The target was an ArsR-type helix-turn-helix domain protein from Acidobacteriota. The binder, an antibody Fv, was modelled against a site made mostly of helices, bordered by strand and loop residues.

Target sequence: MGSTPLDHLTRLHKALAHPVRVRILAMLRGGELCVCQLNAVIGLAPSTISAHLTDLKDAGLLAERKAGRWVHYRLEPEDWAGPALAALWPALGKDPQVTEDAALLGGLTRLPVEAICRPDFDVAALRRACCGVPSPRRRARA

Starting Fv: VH: QVQLQQPGAELVKPGASVKVSCKASGYDFTEYQMYWVKQRPGQGLEWIGRIDTLFGLENYNQKFKGKATLTVDKSSSTAYMQLSSLTSEDSAVYYCAIRDWLTAPRMDYWGQGTSVTVSS VL: DIVMTQSQKFMSTSVGDRVSVTCKASQNIDSRLAWYQQKPGQSPKALIYSRKKRFSGVPDRFTGSGSGTDFTLTISNVQSEDLAEYFCQQYGFDVYTFGAGTKLELK

Modelled complex:
Amino acid sequence: MGSTPLDHLTRLHKALAHPVRVRILAMLRGGELCVCQLNAVIGLAPSTISAHLTDLKDAGLLAERKAGRWVHYRLEPEDWAGPALAALWPALGKDPQVTEDAALLGGLTRLPVEAICRPDFDVAALRRACCGVPSPRRRARA
Amino acid sequence: QVQLQQPGAELVKPGASVKVSCKASGYDFTEYQMYWVKQRPGQGLEWIGRIDTLFGLENYNQKFKGKATLTVDKSSSTAYMQLSSLTSEDSAVYYCAIRDWLTAPRMDYWGQGTSVTVSS
Amino acid sequence: DIVMTQSQKFMSTSVGDRVSVTCKASQNIDSRLAWYQQKPGQSPKALIYSRKKRFSGVPDRFTGSGSGTDFTLTISNVQSEDLAEYFCQQYGFDVYTFGAGTKLELK
């Protein structure tokens, strides 16, 4: 038997009721990301972030794609989930955590996935570059 | 009603840069990503990249990295694409577009295109 | 990048005919394929998404079919306003790609 609208909407809103899952959704606005890129920003145990991604996928908000050994996720809301997803953004556009996540992610997506998906990846160095000192090459940008 | 307004034409010299505007109206500008597409006769349609209008997150087709730079100005609901180091290969029609993946049935809105001509 | 191949650059037809435009993806894209129509001097217009779902306002004579790597746009009872160029586009992978197009012309 297929699930009912009550089941869909309940599962959807349960998935949205977690700050980590909302941060993941905001980060995925910019395009698909692999688990390593998401976790470089969030910093959870691999099983924990995978469980959040599964919850979001099962709620009808994400699609996954396997590329070699990496799993990528993107926003792909079911038709009935779109309005609830869209409602998040006006309140979160100025949220300090969500804004910081987006800034850090902008730097991460310039790097190859292989560089990020290493145990020795130094996200703190990236945070300094994106959120502190201007790039030596740019010096100042408008 | 959703509209994406682009200038009709830009005439530029080789080696220069051009910044093509795309002014959005009729919807909340931060609600959808802005896509840019290049079309040359005989070359079909090429996706240049997209920019998330809320956070400014960019994603480029690798072919256009270094050639195209996408930006947004939220206060004016305007997206921009800058093309640098122009050559005759850059002469084309350039479209901005949004894709509404949040409603059903899905909606697709395009600007009317900007004809960029690079001539010596 | 996923290469989208439309093997026919031109197709000749007559008003009232049934024609099929084909598109092949270099990898499995499941159902994540769209079809666009473009008339001279105009922007592309979306016809089909999710391989077979029509956008609002698209006549019933346009149908999409296929899955995986092989997709078809069928136009039954071709009208004069259907004489245009047709592009497939995949959105199964983040870098979206288009076919080179198939131009539908009168015999």
């Amino acid at each position: 038997m297929g699930s009912t609208p009550l089941d869909h909407l309940t599962r959807l809103h349960k998935a949205l009721a977690h700050p980590v899952r909302v941060r993941i959704l905001a980060m995925l606005r910019g395009g698909e990301l692999c688990v390593c890129q998401l976790n470089a920003v969030i910093g959870l145990a691999p099983s924990t972030i995978s469980a959040h991604l599964t919850d979001l996928k099962d709620a009808g908000l994400l699609a996954e794609r396997k590329a070699g050994r990496w799993v990528h996720y993107r926003l792909e809301p079911e038709d009935w989930a779109g309005p609830a997803l869209a409602a998040l953004w006006p309140a979160l556009g100025k949220d300090p955590q969500v804004t910081e996540d987006a800034a850090l992610l902008g730097g991460l997506t310039r790097l190859p996935v292989e560089a990020i998906c290493r145990p020795d990846f130094d996200v703190a160095a990236l945070r300094r570059a994106c959120c502190g000192v201007p790039s030596p090459r740019r010096r100042a940008r408008a | 009603q959703v509209q994406l307004q682009q200038p009709g034409a830009e005439l530029v010299k080789p080696g220069a840069s051009v910044k093509v505007s795309c002014k959005a109206s009729g919807y909340d500008f931060t609600e959808y990503q802005m896509y840019w597409v290049k079309q040359r006769p005989g070359q079909g349609l090429e996706w240049i990249g997209r920019i998330d209008t809320l956070f400014g997150l960019e994603n480029y087709n690798q072919k256009f990295k270094g050639k195209a730079t996408l930006t947004v100005d939220k206060s004016s609901s305007t997206a921009y694409m800058q093309l640098s180091s122009l050559t005759s290969e850059d002469s084309a029609v350039y479209y901005c577009a949004i894709r509404d993946w949040l409603t059903a049935p899905r909606m697709d809105y395009w600007g009317q295109g900007t004809s960029v001509t690079v001539s010596s | 990048d996923i290469v989208m191949t439309q093997s026919q650059k031109f197709m000749s037809t007559s008003v009232g005919d049934r024609v099929s435009v084909t598109c092949k993806a270099s990898q499995n894209i499941d159902s994540r394929l769209a079809w666009y129509q473009q008339k001279p001097g105009q922007s592309p217009k979306a016809l089909i998404y999710s391989r077979k779902k029509r956008f609002s306002g698209v006549p019933d004579r346009f149908t999409g079919s296929g899955s995986g790597t092989d997709f078809t746009l069928t136009i039954s009872n071709v009208q004069s306003e259907d004489l245009a160029e047709y592009f497939c586009q995949q959105y199964g992978f983040d870098v979206y790609t288009f076919g080179a197009g198939t131009k539908l012309e009168l015999k």

All structures and binding effects described here were computed, and none was measured. Numbering runs sequentially along each chain, with no antibody scheme. Binder residues are labelled heavy or light, and residues without either label belong to the target.

In the starting model, the heavy chain surrounded target Arg29. Heavy Asp52 formed a salt bridge with it, heavy Thr30 and Gln33 made hydrogen bonds to it, and heavy Leu54 and Phe55 lay against it. Those two, with heavy Leu57, also covered a largely nonpolar surface that included target Trp89, Gly93, Val98, Ala102 and Leu105. The light chain faced a charged patch of target Glu32, Arg65, Arg74 and Glu76. Each candidate was built from and compared with the reference, meaning the best design up to that point.

The heavy E58W candidate was predicted to bind about as tightly as the starting design. Glutamate had only grazed target Arg110, whereas tryptophan rested against it. An aromatic ring can pair well with arginine, but this contact brought no evident benefit, and the replacement was not kept.

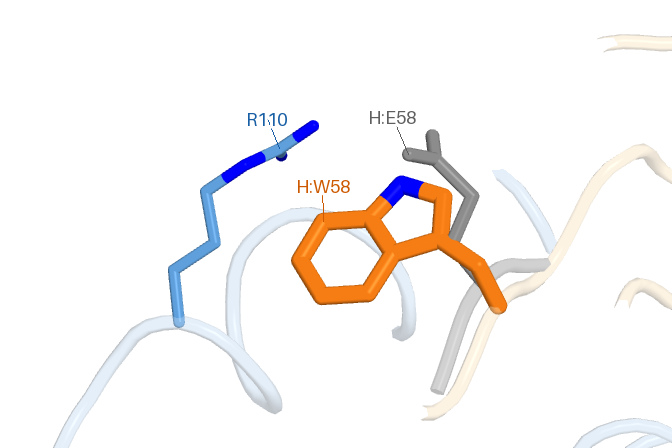
Heavy E58W beside target Arg110, with the old side chain in gray, the new one in orange and the target in blue. Here and below, any dashes link polar atoms that lie close in one sampled model; only those that persist from model to model count as bonds in the text.

The modelled interaction of the candidate combining heavy T30G and light R32G lost strength against the reference. Heavy Gly30 kept the hydrogen bond to Arg29, which needed only its backbone. Light Gly32 gave up the arginine's salt bridge to Glu76 and its packing against Arg74 and Glu76. That loss seemed the likelier cause, though neither replacement was tested alone, and new contacts with target Gly30 and Leu75 did not compensate.

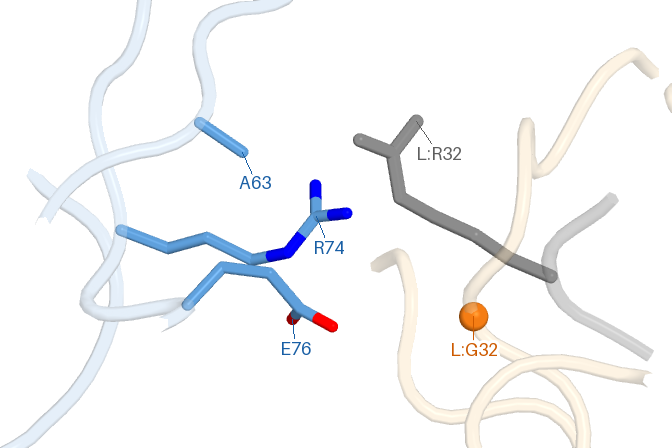
Light R32G with target Ala63, Arg74 and Glu76.

Introducing light R32Y left the predicted affinity essentially unchanged, so the reference stood. Tyrosine lost the salt bridge, but it lay against Ala63, Arg74 and Glu76 and removed a positive charge from beside Arg74. Elsewhere, heavy Arg106 paired with Glu76, and heavy Leu54 left Trp89. A large side chain could apparently serve here without being charged.

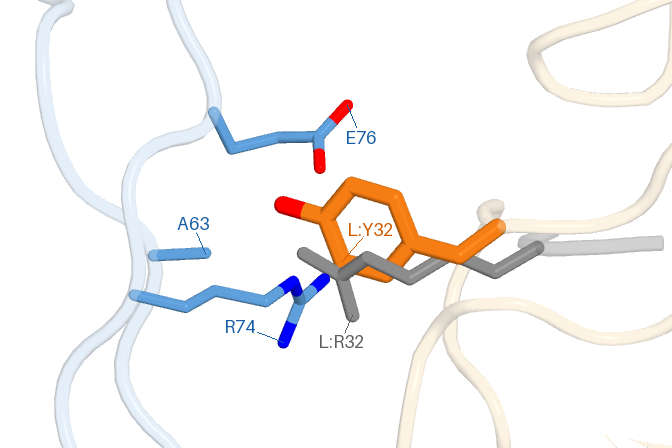
Light R32Y with target Ala63, Arg74 and Glu76.

The candidate carrying heavy L54V and light R32Q was expected to bind less tightly than the reference. The shorter valine still met Arg29 and Trp89 but no longer reached Gly93, and heavy Phe55 came away from Arg29. The glutamine merely brushed Arg74 and Glu76. Both chains lost packing, so either replacement could have been responsible.

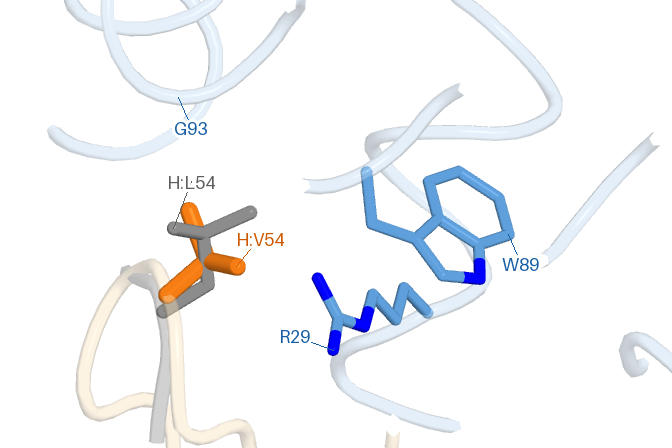
Heavy L54V with target Arg29, Trp89 and Gly93.

With heavy D52S, the computed interaction lost a great deal of strength. Aspartate had both touched Arg29 and balanced its charge, which a short, neutral serine cannot do. The candidate could not be placed reliably on the target, so its contacts were unknown. Because this replacement came alone, it strongly suggested that the salt bridge anchored the interface.

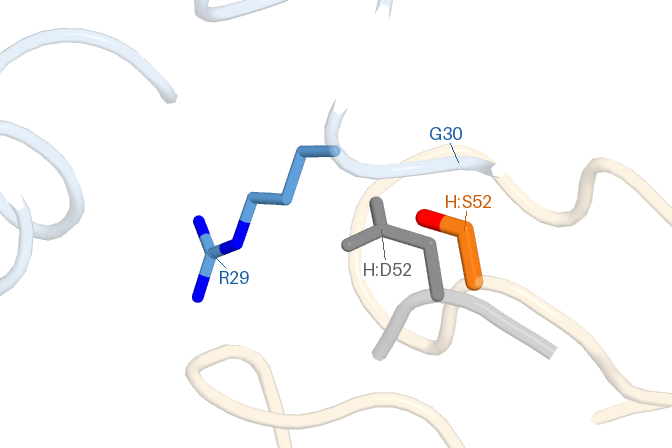
Heavy D52S with target Arg29 and Gly30.

Introducing heavy R50K made little difference to the predicted affinity, and the starting design remained the reference. Arginine had skimmed target Gly30, Gly31 and Glu32, and lysine skimmed the glycines. Exchanging one long, positive side chain for another at so loose a contact probably disturbed little.

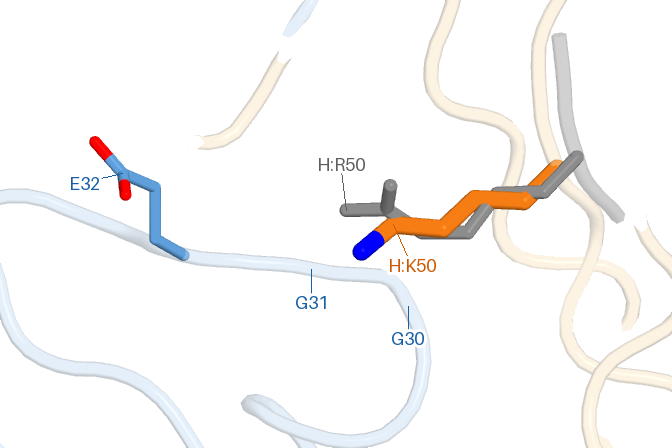
Heavy R50K with target Gly30, Gly31 and Glu32.

The heavy E31N candidate was predicted to bind more tightly and became the reference. Glutamate had made only glancing contact with Arg29, and asparagine made equally faint contact with Ala86 and Trp89. The contacts did not explain the gain, although a neutral amide may have been easier to accommodate than an acid beside these nonpolar residues.

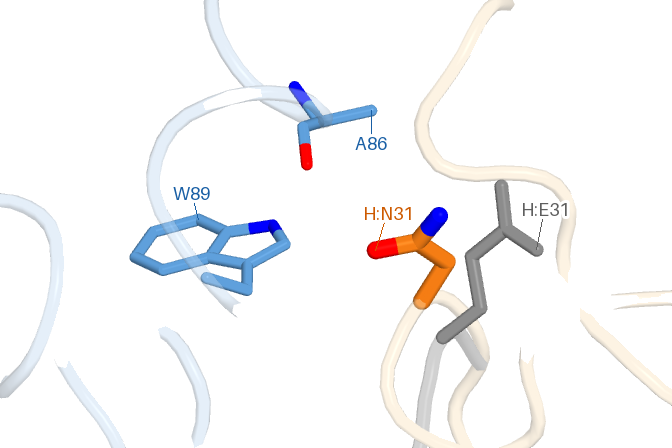
Heavy E31N with target Ala86 and Trp89.

The modelled interaction of the heavy N31D candidate weakened against this new reference, so asparagine stayed. Aspartate lost the faint contacts with Ala86 and Trp89 and made no lasting ones. The two side chains are nearly the same shape, which made this a useful comparison: with both acids faring worse than the amide, negative charge was a likelier problem than length.

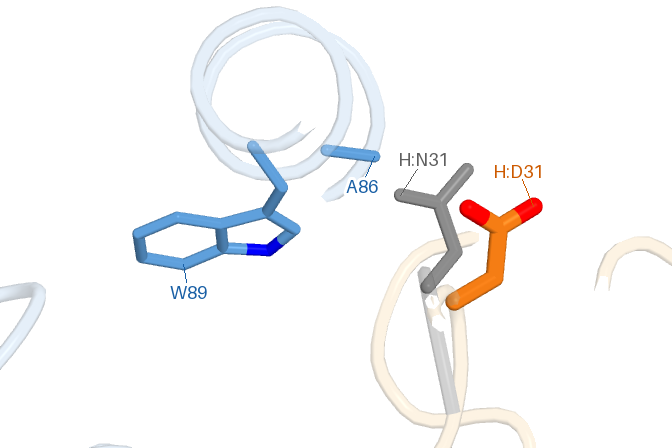
Heavy N31D with target Ala86 and Trp89.

Introducing heavy L54Q decreased the predicted affinity. Leucine had fitted against Arg29, Trp89 and Gly93, while glutamine held on to Gly93 alone, and heavy Phe55 again parted from Arg29. A polar amide was presumably a poor substitute for a branched hydrocarbon next to the tryptophan ring and the arginine's aliphatic stem.

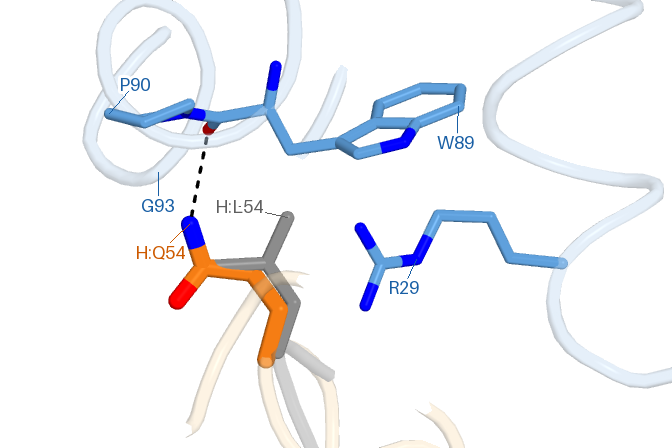
Heavy L54Q with target Arg29, Trp89, Pro90 and Gly93.

The heavy R99S candidate was computed to bind about as tightly as the reference and was not adopted. Neither residue stayed in contact with the target, despite sitting in CDR-H3. A backbone hydrogen bond from light Gly92 to Arg74 disappeared without apparent cost.

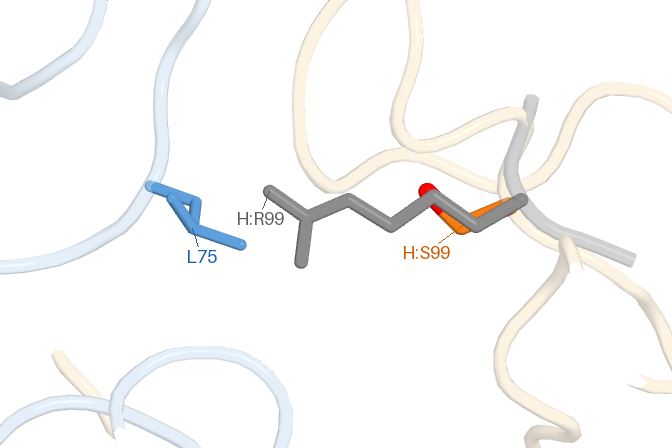
Heavy R99S with target Leu75.

Pairing heavy F55Y with light D94V made the predicted interaction far weaker. In the reference, heavy Phe55 nestled among Ala26, Arg29, Val98 and Ala102, and light Asp94 lay against the similarly charged Glu32. No dependable structure emerged for the candidate complex. Burying a hydroxyl in the phenylalanine's mostly nonpolar pocket could have been costly, but the valine's share could not be separated out.

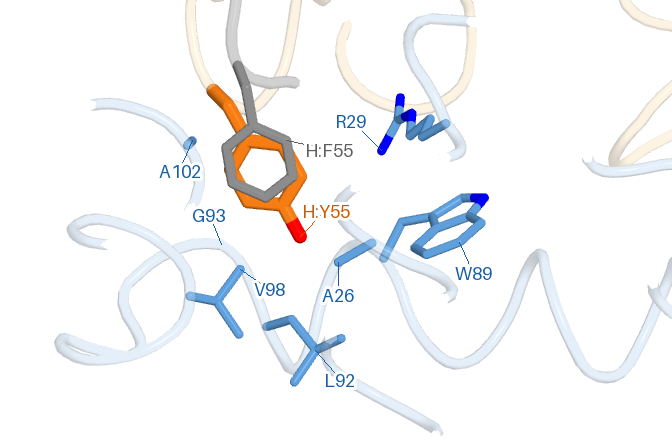
Heavy F55Y with target Ala26, Arg29, Trp89, Leu92, Gly93, Val98 and Ala102.

Introducing heavy L54E and light R32N together sharply decreased the predicted affinity. The binding arrangement was again uncertain, leaving only the old contacts to reason from. An acid had replaced the leucine beside Arg29, Trp89 and Gly93, and a short amide had replaced the arginine paired with Glu76. Either could have hurt, and having Arg29 near the new acid did not rescue the candidate.

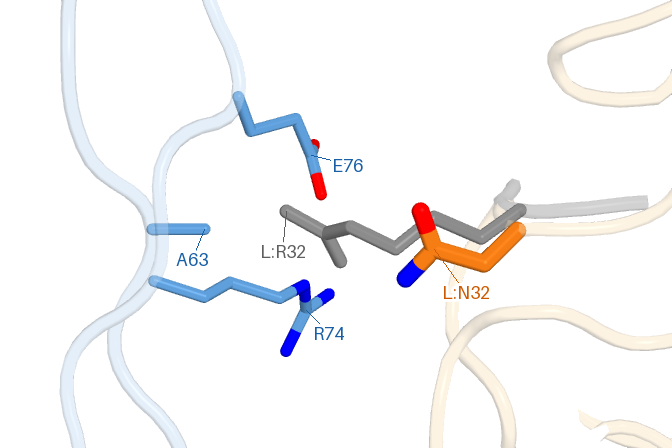
Light R32N with target Ala63, Arg74 and Glu76, the candidate superimposed on the earlier design's pose.

The candidate with heavy T103G and light F93G was predicted to bind more tightly, and both replacements joined heavy E31N in the reference. Heavy Thr103 had made no persistent contact, whereas glycine lightly approached Pro77, Gly82, Pro83, Leu85 and Ala86. Light Gly93 traded the ring's packing on Arg65 for faint contact with Glu32, Arg65 and Arg74. Heavy Leu102 now settled against Arg29, while heavy Leu54 left Trp89, light Tyr49 lost a hydrogen bond to Asp79, and light Asp94 eased away from Glu32. Removing side chains may have let the two CDR3 loops reseat, but neither glycine could be credited individually.

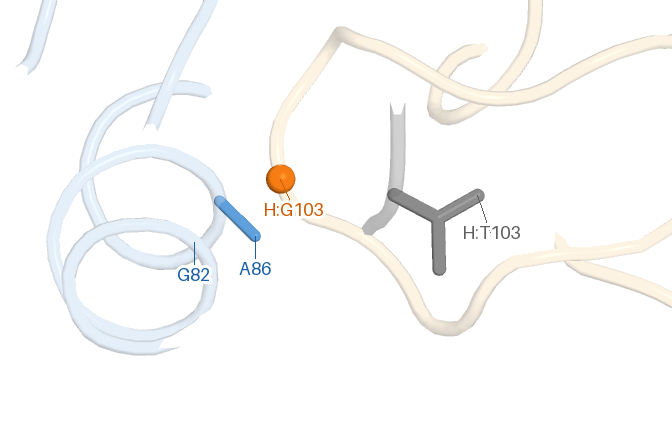
Heavy T103G with target Gly82 and Ala86, the old binder superimposed on the new pose.

With heavy Q33L and light D94N, the modelled interaction roughly kept the strength of the reference, which stayed in place. Leucine gave up the glutamine's hydrogen bond to the Arg29 backbone, while asparagine rested against Glu32 without charge repulsion. At target Gly30, heavy Arg50 gained a hydrogen bond and heavy Leu57 lost its packing. These effects may have cancelled, or each may have been small.

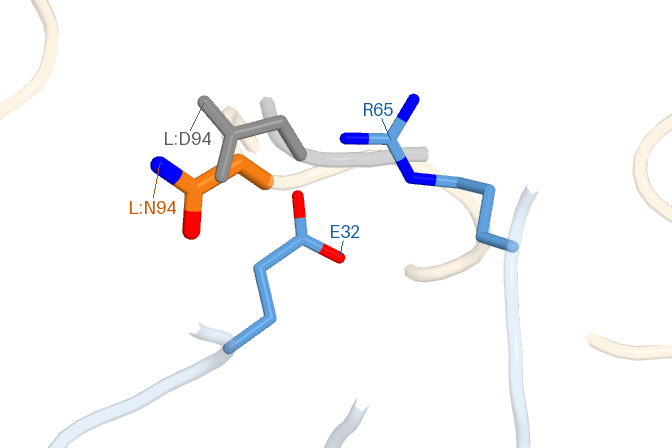
Light D94N with target Glu32 and Arg65.

Introducing heavy R99S and heavy L102Y left the expected affinity about the same, and neither was carried forward. Heavy Ser99, like the arginine, made no lasting contact. Heavy Leu102 had touched Arg29 and made a backbone hydrogen bond to Trp89. Tyrosine instead hydrogen-bonded to the side chain and backbone of Arg29 and packed against Arg29, Leu75 and Trp89, while light Tyr49 regained its bond to Asp79. The richer contacts yielded no clear gain, perhaps because burying polar groups has its own cost.

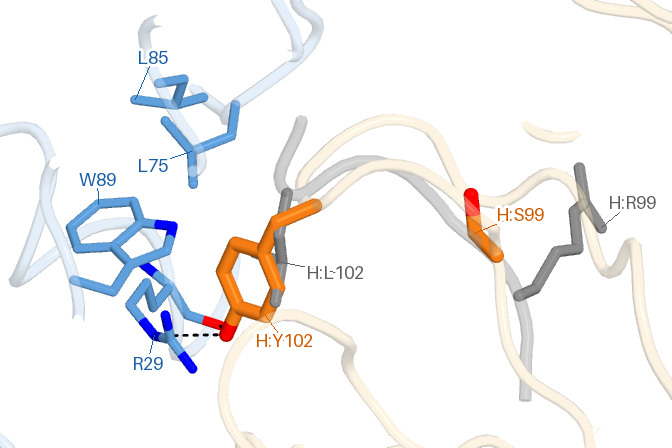
Heavy L102Y and heavy R99S with target Arg29, Leu75, Leu85 and Trp89.

The candidate with heavy N31E and light G93F was predicted to bind far less tightly than the reference. Both replacements restored starting residues: the glutamate grazed Arg29 and Ala86, and the phenylalanine returned to Arg65. Heavy Leu102 shifted to Pro77, losing its Arg29 contact and its bond to Trp89, and light Tyr91 lost a backbone hydrogen bond to Arg74. New packing on Trp89 by heavy Leu54 and Trp101 did not make up for this. Heavy Gly103 was still present, so it evidently could not sustain the gains alone.

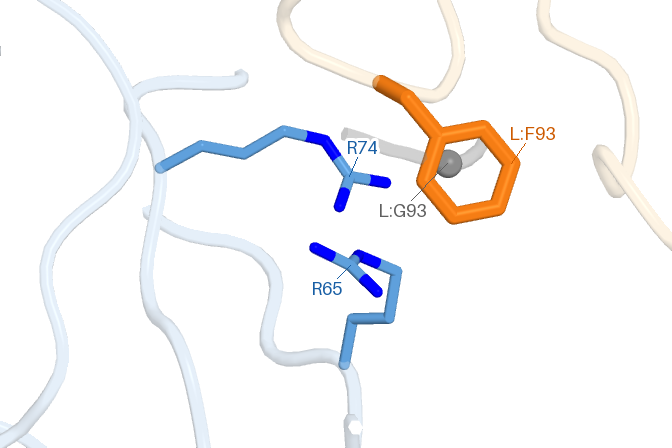
Light G93F with target Arg65 and Arg74.

The computed interaction of the candidate combining heavy R50S and heavy L54S lost strength against the reference. Heavy Ser50 lost the arginine's slight contact with target Gly30 and Gly31. Heavy Ser54 only brushed Arg29, where leucine had pressed against both Arg29 and Gly93. Heavy Leu102 also lost its bond to Trp89, though contacts appeared with Pro90 and Asp79. Given the earlier L54Q result, removing the leucine was the more probable cause.

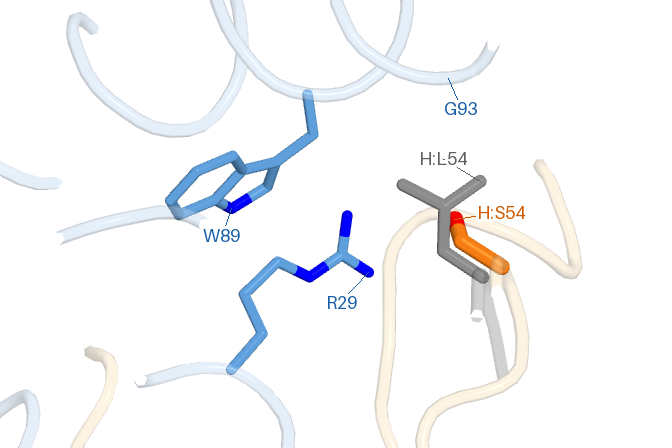
Heavy L54S with target Arg29, Trp89 and Gly93.

The best design overall therefore carried heavy E31N, heavy T103G and light F93G. It was predicted to bind far better than the starting Fv, and its interface was modelled with confidence.

Final Fv: VH: QVQLQQPGAELVKPGASVKVSCKASGYDFTNYQMYWVKQRPGQGLEWIGRIDTLFGLENYNQKFKGKATLTVDKSSSTAYMQLSSLTSEDSAVYYCAIRDWLGAPRMDYWGQGTSVTVSS VL: DIVMTQSQKFMSTSVGDRVSVTCKASQNIDSRLAWYQQKPGQSPKALIYSRKKRFSGVPDRFTGSGSGTDFTLTISNVQSEDLAEYFCQQYGGDVYTFGAGTKLELK

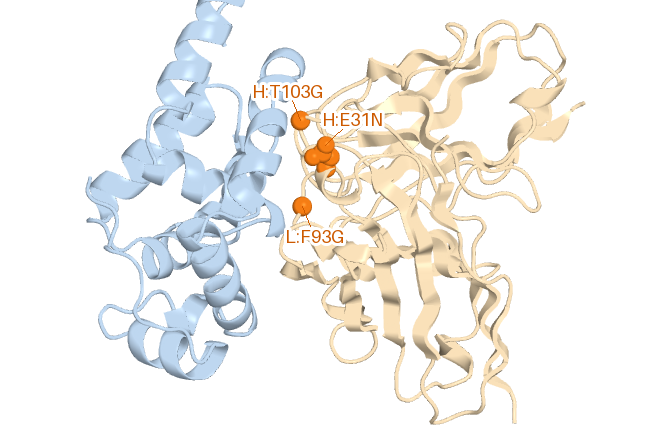
The final complex, with the target in pale blue, the binder in pale orange and the side chains that differ from the start as orange spheres.

Taken together, the predictions favored a binder organized around target Arg29. Heavy Asp52 supplied the opposite charge, while hydrophobic heavy Leu54, Phe55, Leu57 and Leu102 covered the arginine and the neighboring helical surface. Heavy Thr30 and Gln33 added hydrogen bonds. On the charged side, light Arg32 paired with Glu76, although tyrosine served about as well, and the backbone of light Tyr91 bonded to Arg74. Heavy Arg106 and light Lys53 paired with Asp79, but their importance went untested. The predictions also preferred neutral asparagine at heavy position 31 and, as a pair, glycines at heavy 103 and light 93.

The clearest things to avoid were losing the acid at heavy 52, placing an acid at heavy 31 and making heavy 54 polar. Shorter side chains at heavy 54 or light 32, and tyrosine at heavy 55, were suspect too, though each was seen only alongside another replacement. Extra aromatic contact at heavy 58 or 102 was tolerated but brought no predicted advantage.